The binder covers a mostly helical surface of a DUF1492 domain-containing protein from Blautia, where small nonpolar side chains and exposed backbone lie beside aromatic and charged residues. It is a 90-residue minibinder with three helices. All structures and binding effects described here are computed predictions, not experimental observations.

Target sequence: MTEKELKQIGVNKRRLVQLKTKYEDLCSKYGISAVQSDGMPHGMGGTQSGMATVEEKVDIERMISALRKENRELIERACDYIKTIPDGYIKAVLSYRYIHCFDIVETAAVVGLSMWECEQICKVHFNNVF

Starting binder sequence: PSPVEREYYEVLPRVKSPKDRKELIKLFKAWMFFQKKMDDHIDKNLAAAEAEDASDETVRKYDEKLEKLKKKYKKAFMDFWTLFQKVKNQ

Computed backbone of the complex, before any changes:
């Protein structure tokens, strides 16, 4: 499993947050404004049709579902990959950094290494040359 | 003990200022306290929050507590680390 694949877990989590916010925003616009008897409320995001809004919400739901599935598969693969690593500090740094999505400072604080050592562990491990 | 913890125990008796030594002990204890709080939260709650059938409320409560602990934990470590680097380089 590559570092790029491990980083995708965090990318997907951030994108899921963005999609959930957008979905809630669409629900708010549709539900808060004037009655939807003939179209969209004035000035509320420009959507002119309830049909277009429904389609957009369904598309976002599908994107969320796909990202959740992809992320569960990536996390499972990441856990299996990390289990093969014999060094306890490398395992811990990679788990916190990439599965728990801690930043470098948070990872250093949990593992009890310097921030520089945590960065070097990730760099050296994925380069396999040192 | 972790490498930073081992280094702390080696450096502590060589800190020249009694005031700095007392402060370093205080900051180290705060770091250890929040490290344990973070570990306990993860150990107790992660499996329930990651279950496929976990409710949105369970996930939200886990995430909210985790973020609060991360802030306190990060601050405690950085306060310790800042003083530790200062006294180690004297």
């Amino acid at each position: 499993m590559t570092e790029k694949e491990l980083k995708q877990i965090g990318v997907n989590k951030r994108r899921l947050v963005q999609l959930k916010t957008k979905y809630e925003d669409l629900c708010s616009k549709y539900g808060i404004s004037a009655v939807q008897s003939d179209g969209m409320p004035h000035g509320m995001g420009g959507t002119q049709s309830g049909m277009a809004t429904v389609e957009e919400k369904v598309d976002i739901e599908r994107m969320i579902s796909a990202l959740r599935k992809e992320n569960r598969e990536l996390i499972e693969r990441a856990c299996d990959y990390i289990k093969t690593i014999p060094d306890g500090y490398i395992k811990a740094v990679l788990s916190y950094r990439y599965i728990h999505c801690f930043d470098i400072v948070e990872t250093a604080a949990v593992v009890g290494l310097s921030m520089w050592e945590c960065e070097q562990i990730c760099k050296v491990h994925f380069n396999n040359v040192f | 003990p972790s490498p930073v913890e081992r280094e702390y125990y080696e450096v502590l008796p060589r800190v020249k200022s009694p005031k700095d030594r007392k402060e370093l002990i205080k900051l180290f204890k705060a770091w250890m306290f929040f490290q344990k709080k973070m570990d306990d939260h993860i150990d107790k709650n992660l499996a329930a929050a990651e279950a496929e059938d976990a409710s949105d409320e369970t996930v939200r409560k886990y995430d909210e507590k985790l973020e609060k602990l991360k802030k306190k934990y990060k601050k405690a470590f950085m306060d310790f680390w800042t003083l530790f680097q200062k006294v180690k380089n004297q």

At the start, the binder's N-terminus rests near target G112 and L113, while its second and third helices lie across the target stretch from F102 to M115. Each mutant is ranked against the template, meaning the best design so far, beginning with the starting binder. Edits always refer to binder positions.

## Mutant 1: I42W

Q: What happens to binding if we go with I42W?

A: Predicted binding gets far weaker. In helix 2, I42 only grazes target Y96, H100 and F102, and with tryptophan there the binder has no reliable placement. Light contact need not mean spare room: the large indole probably does not fit against these rings. The template keeps I42.

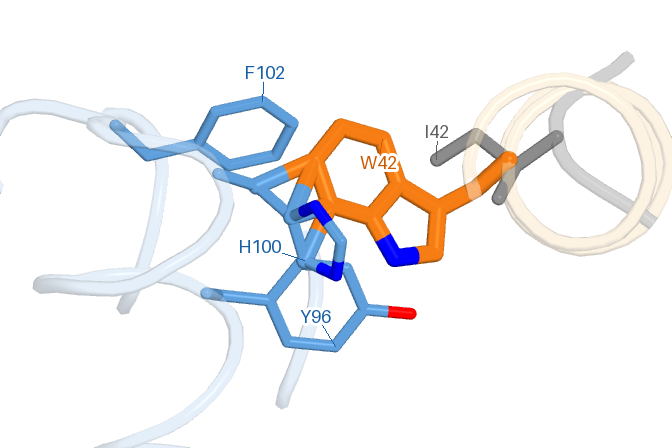
I42W beside target Y96, H100 and F102, with the old side chain gray, the new one orange and target residues blue. In every panel, a dashed line is a polar contact in that particular model; the text goes by what most predictions agree on, which may be fewer bonds.

## Mutant 2: F77V

Q: Is binding gained or reduced with F77V?

A: Greatly reduced, the model predicts. The F77 ring in helix 3 lies against target A108 and A109, whereas the mutant cannot be positioned with confidence. Valine is likely too short to reach these small alanines. F77 stays.

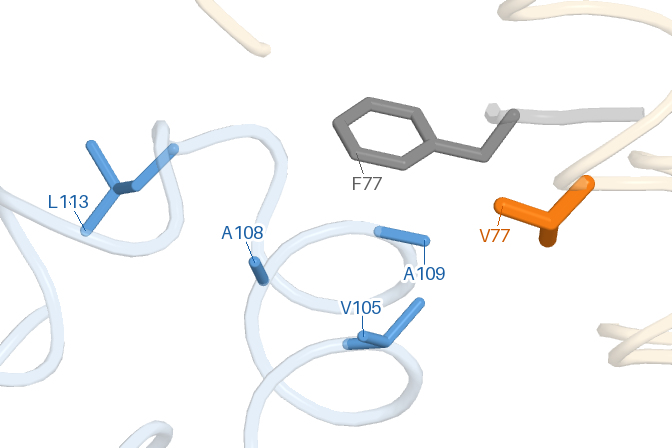
F77V with target V105, A108, A109 and L113.

## Mutant 3: K74Y

Q: Does K74Y confer improved recognition of the target?

A: No, predicted recognition worsens sharply. K74 in helix 3 forms a salt bridge with target D103 and touches target V105. The mutant's binding mode is uncertain, perhaps because neutral tyrosine cannot replace that charge pairing. K74 stays.

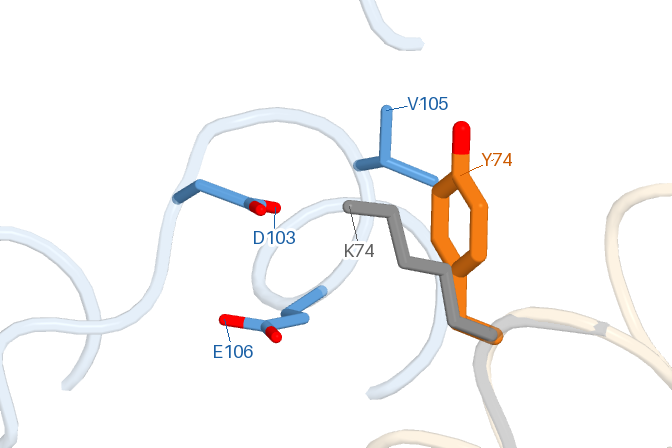
K74Y laid onto the template's pose, with target D103, V105 and E106.

## Mutant 4: F77L

Q: Is binding lost with F77L?

A: Yes, modelled binding declines steeply, and no dependable pose emerges. Leucine is longer than valine, yet apparently still cannot cover target A108 and A109 as a flat ring does. The template is unchanged.

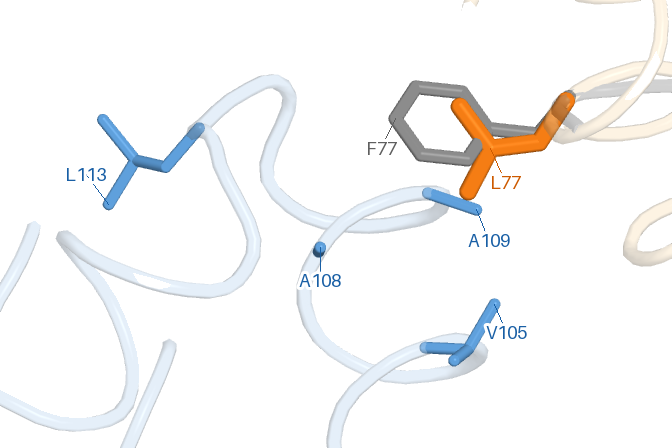
F77L laid onto the template's pose, with target V105, A108, A109 and L113.

## Mutant 5: W31V

Q: Does W31V impair binding to the target?

A: Yes, binding is predicted to be severely impaired. W31 in helix 2 hydrogen-bonds to the backbone of target A109 and rests on target G112. Valine has neither the indole NH nor its breadth, which may be why the mutant finds no convincing position. W31 stays.

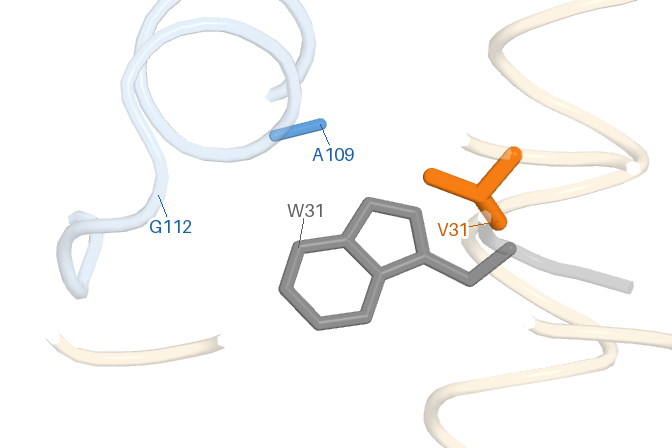
W31V with target A109 and G112.

## Mutant 6: L46F

Q: Does L46F retain, exceed or fall short of the template's binding?

A: It far exceeds it in the prediction. L46 in helix 2 just brushes target H100, while phenylalanine packs against target I75, I99 and H100. Binder K70 also gains a hydrogen bond to the backbone of target C101. The ring appears to fill a largely nonpolar patch beyond leucine's reach. L46F enters the template.

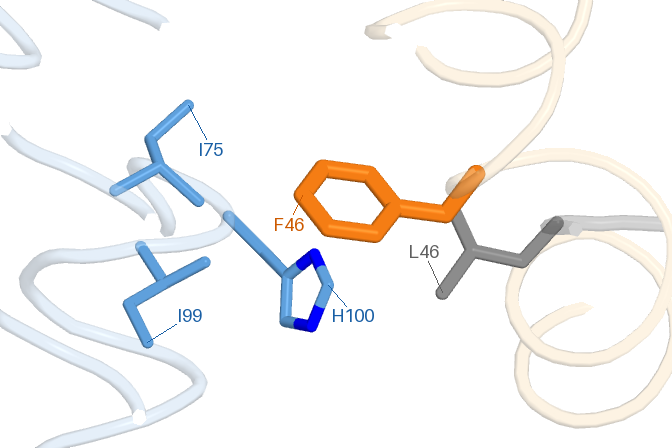
L46F with target I75, I99 and H100.

## Mutant 7: S2T

Q: What happens to binding with S2T?

A: Computed binding gets weaker. S2, in the N-terminal loop, touches target G112, and threonine reaches target V111 too. Binder Y73 gains contact with target E106, but binder W31 and Q35 lose their hydrogen bonds to the target backbone at A109 and V110. The added methyl may nudge the binder out of register. S2 stays.

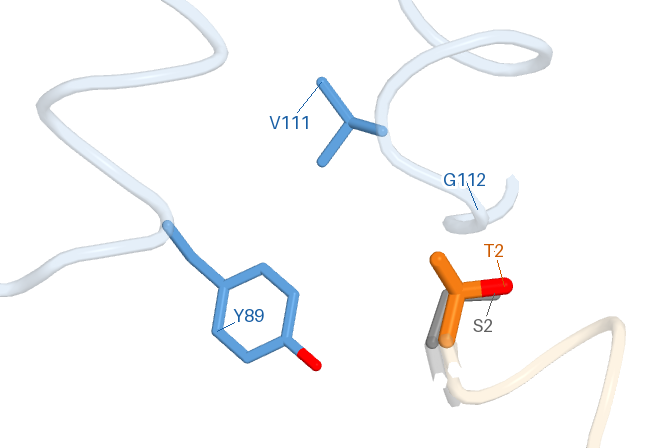
S2T with target Y89, V111 and G112.

## Mutant 8: P3L

Q: Is binding gained or reduced with P3L?

A: Reduced, by a large predicted margin. At the start of helix 1, P3 sits against target Y89 and L113; leucine keeps only L113. Binder Q35, F77 and M78 also lose contacts, suggesting that the compact, rigid proline helps seat the wider interface. P3 stays.

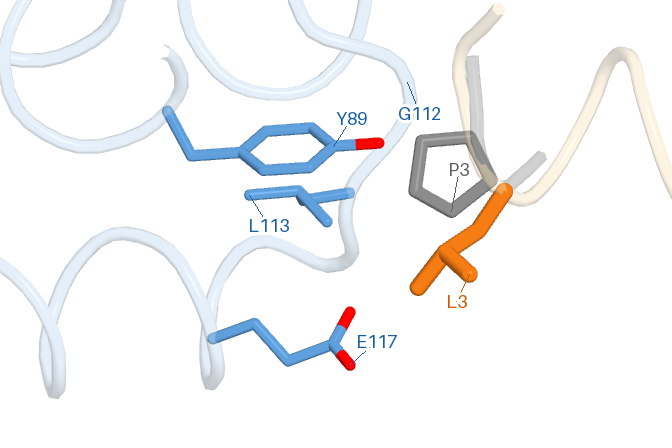
P3L with target Y89, G112, L113 and E117.

## Mutant 9: F77L

Q: With F46 in the template, does F77L improve recognition of the target?

A: No, modelled recognition is again far worse. Leucine touches target A109 but misses A108. Binder P3 loses its packing, and binder V4 its backbone hydrogen bond with target G112. The F77 ring seems to support the docking of the N-terminus as well, and it is kept.

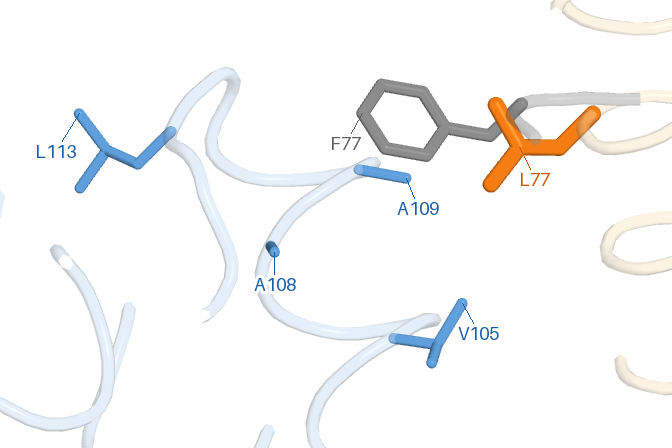
F77L with target V105, A108, A109 and L113.

## Mutant 10: F77S

Q: Is binding lost with F77S?

A: Yes, a large decline is predicted. Where phenylalanine covers target A108 and A109, serine scarcely reaches A109, and binder V4 and W31 lose contacts. Together with valine and leucine, this points to a need for a broad nonpolar ring. F77 stays.

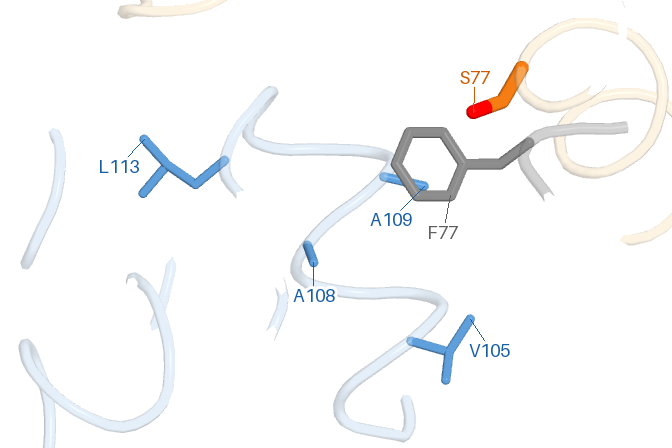
F77S with target V105, A108, A109 and L113.

## Mutant 11: K70R

Q: Does K70R impair binding to the target?

A: No, predicted binding is left essentially intact. K70 in helix 3 hydrogen-bonds to the backbone of target H100 and C101 and lies along target F102 and E106. Arginine trades the H100 bond for a salt bridge with E106 and keeps the rest, apparently an even exchange. The edit is not carried forward.

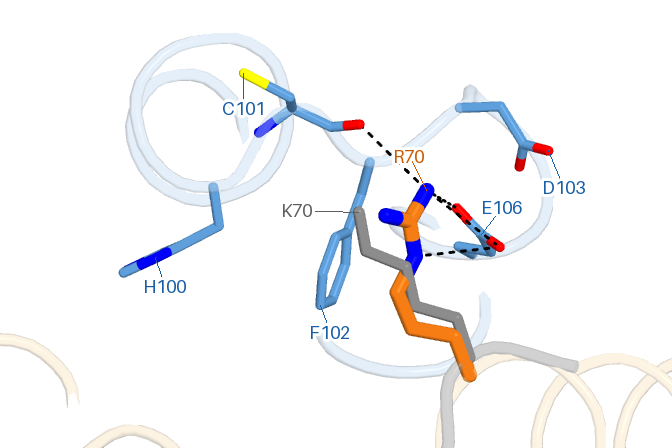
K70R with target H100, C101, F102, D103 and E106.

## Mutant 12: K70S

Q: Does K70S retain, exceed or fall short of the template's binding?

A: It roughly retains it in the model. Serine gives up lysine's packing and its bonds to the target backbone, but hydrogen-bonds to target E106, which binder Y73 now also touches. Neither length nor positive charge seems essential here. The template keeps K70.

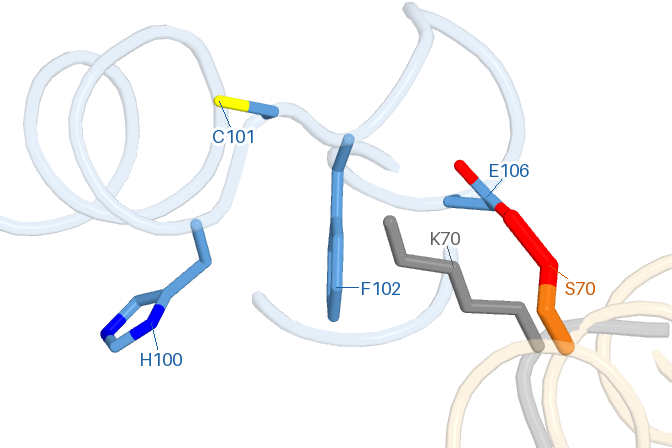
K70S with target H100, C101, F102 and E106.

## Mutant 13: K74Y

Q: What happens to binding if we go with K74Y on the template carrying F46?

A: It is predicted to get weaker. Tyrosine still touches target V105 but loses the salt bridge with target D103 and the packing against target E106. Binder V4 and W31 lose contacts too. A new salt bridge from binder K70 to target E106 apparently cannot compensate, so K74 stays.

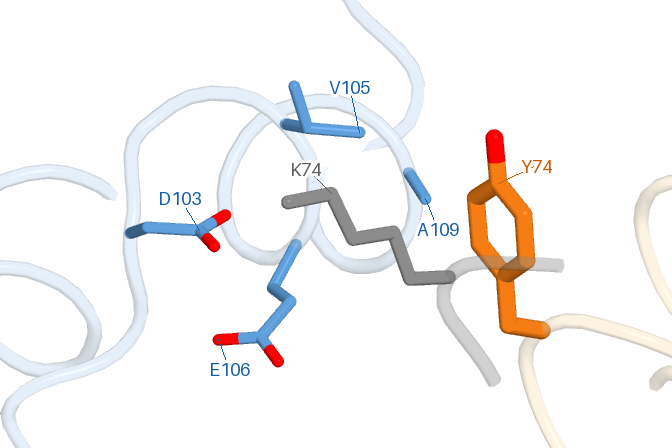
K74Y with target D103, V105, E106 and A109.

## Mutant 14: A54K

Q: Is binding gained or reduced with A54K?

A: Reduced, according to the prediction. In the loop between helices 2 and 3, the backbone of A54 hydrogen-bonds to target R68. Lysine instead places a positive charge near target R68 and R72, making repulsion the likely cause. A54 stays.

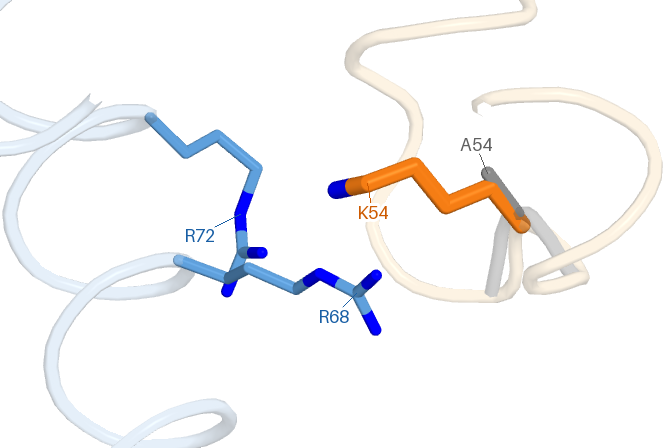
A54K with target R68 and R72.

## Mutant 15: D39I

Q: Does D39I confer improved recognition of the target?

A: Yes, predicted recognition improves. D39 in helix 2 hydrogen-bonds to target Y96, whereas isoleucine packs against target V110. Binder Y73 shifts a hydrogen bond from the backbone of target A109 to that of E106, and binder A54 and K70 lose bonds. Nonpolar contact, without the cost of partly burying a charge, plausibly outweighs these losses. D39I joins L46F in the template.

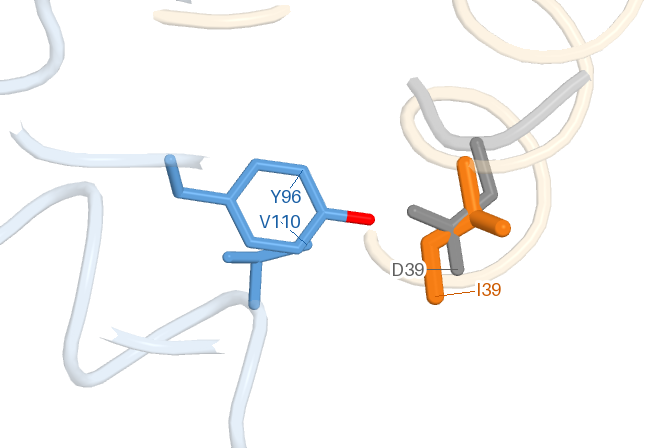
D39I with target Y96 and V110.

## Mutant 16: Y73L

Q: Is binding lost with Y73L?

A: No, the model predicts a gain. Y73 in helix 3 touches target E106, A109 and V110 and bonds to the E106 backbone; leucine keeps just A109 and V110. Binder K70 regains its bond to target C101, while binder W31 and Q35 lose contacts with target A109. Leucine may fit more comfortably, but the contacts alone do not explain the gain. Y73L is carried forward.

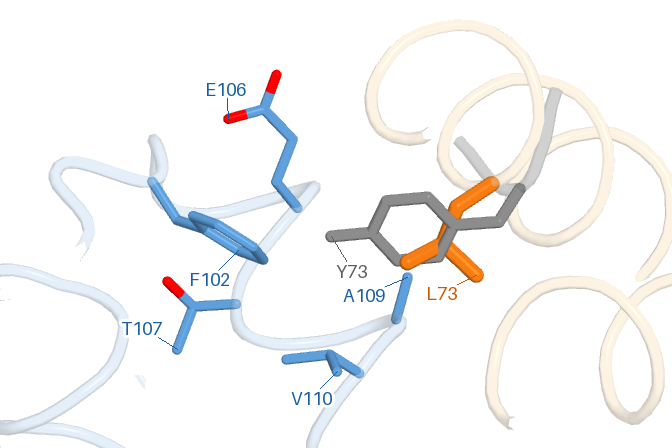
Y73L with target F102, E106, T107, A109 and V110.

## Mutant 17: W81F

Q: Does W81F impair binding to the target?

A: No, computed binding is about the same. At this helix 3 position, both rings lie against target S114 and M115, so the extra size and NH of tryptophan appear dispensable. The template keeps W81.

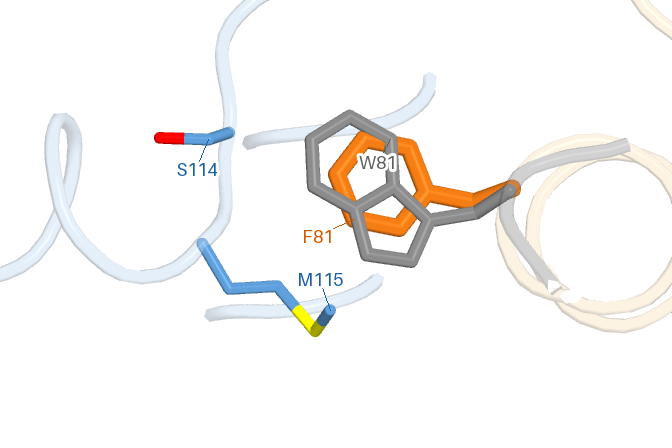
W81F with target S114 and M115.

## Mutant 18: M78F

Q: Does M78F retain, exceed or fall short of the template's binding?

A: It is expected to roughly retain it. M78 in helix 3 touches target V105 and M115. Phenylalanine makes no lasting contact, and binder W81 also parts from target M115, suggesting that this packing contributes little. M78 stays.

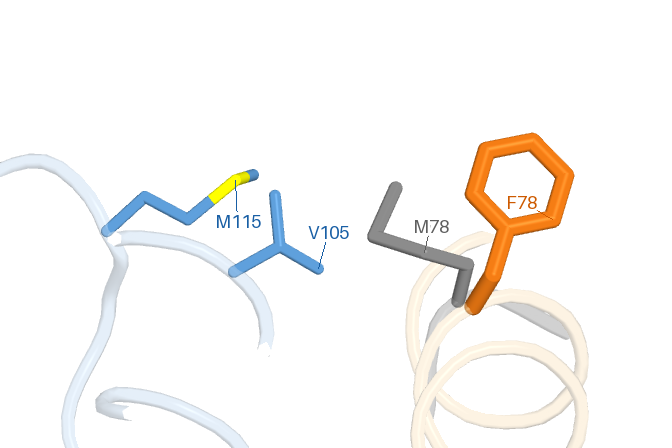
M78F with target V105 and M115.

## Mutant 19: E52V

Q: What happens to binding if we go with E52V?

A: Nothing really; predicted binding is roughly unchanged. In the loop after helix 2, glutamate and valine both rest against target R72, so the contact does not seem to depend on charge. E52 stays.

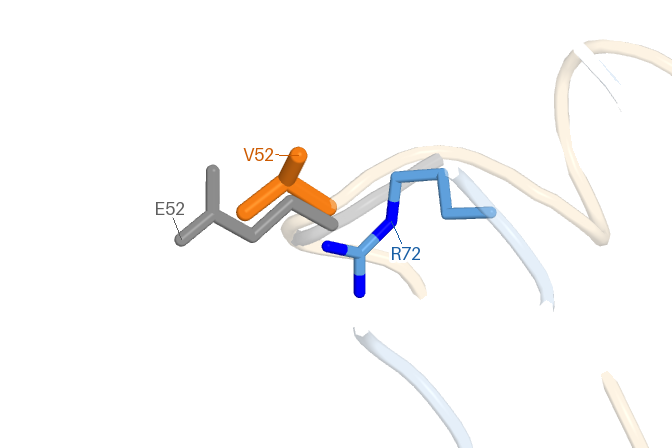
E52V with target R72.

## The resulting design

The best design overall is D39I/L46F/Y73L. Its predicted binding is far better than that of the starting binder, and its interface is modelled with confidence.

Final binder sequence: PSPVEREYYEVLPRVKSPKDRKELIKLFKAWMFFQKKMIDHIDKNFAAAEAEDASDETVRKYDEKLEKLKKKLKKAFMDFWTLFQKVKNQ

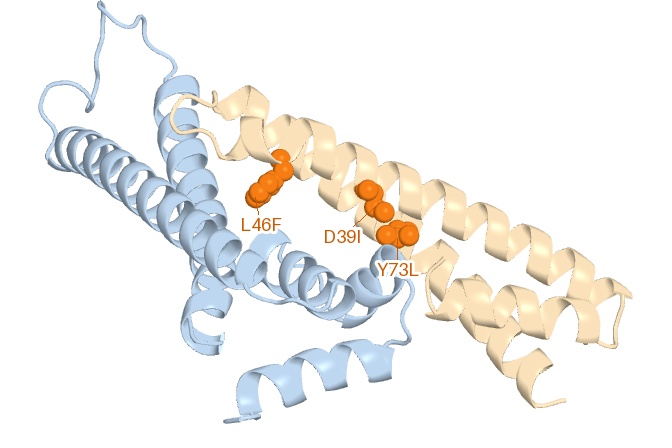
The whole final complex, with the target pale blue, the binder pale orange and the D39I/L46F/Y73L side chains as orange spheres.

## What this target wants from a binder

The predictions favor nonpolar side chains sized to each patch. Binder F46 covers target I75, I99 and H100, and binder F77 covers target A108 and A109; leucine ranks far lower at both. Around target V110, aliphatic residues are preferred: isoleucine at binder position 39 and leucine at 73.

They also favor keeping binder W31 for its bond to the backbone of target A109, binder K74 for its positive charge beside target D103, and compact S2 and P3 at the binder's N-terminus. Binder positions 52, 70, 78 and 81 tolerate the edits tried, with no clear predicted gain.

In the binder, the predictions argue against tryptophan at 42, smaller nonaromatic residues at 31 or 77, tyrosine at 74, extra bulk at 2 or 3, and a positive charge at 54, close to target R68 and R72.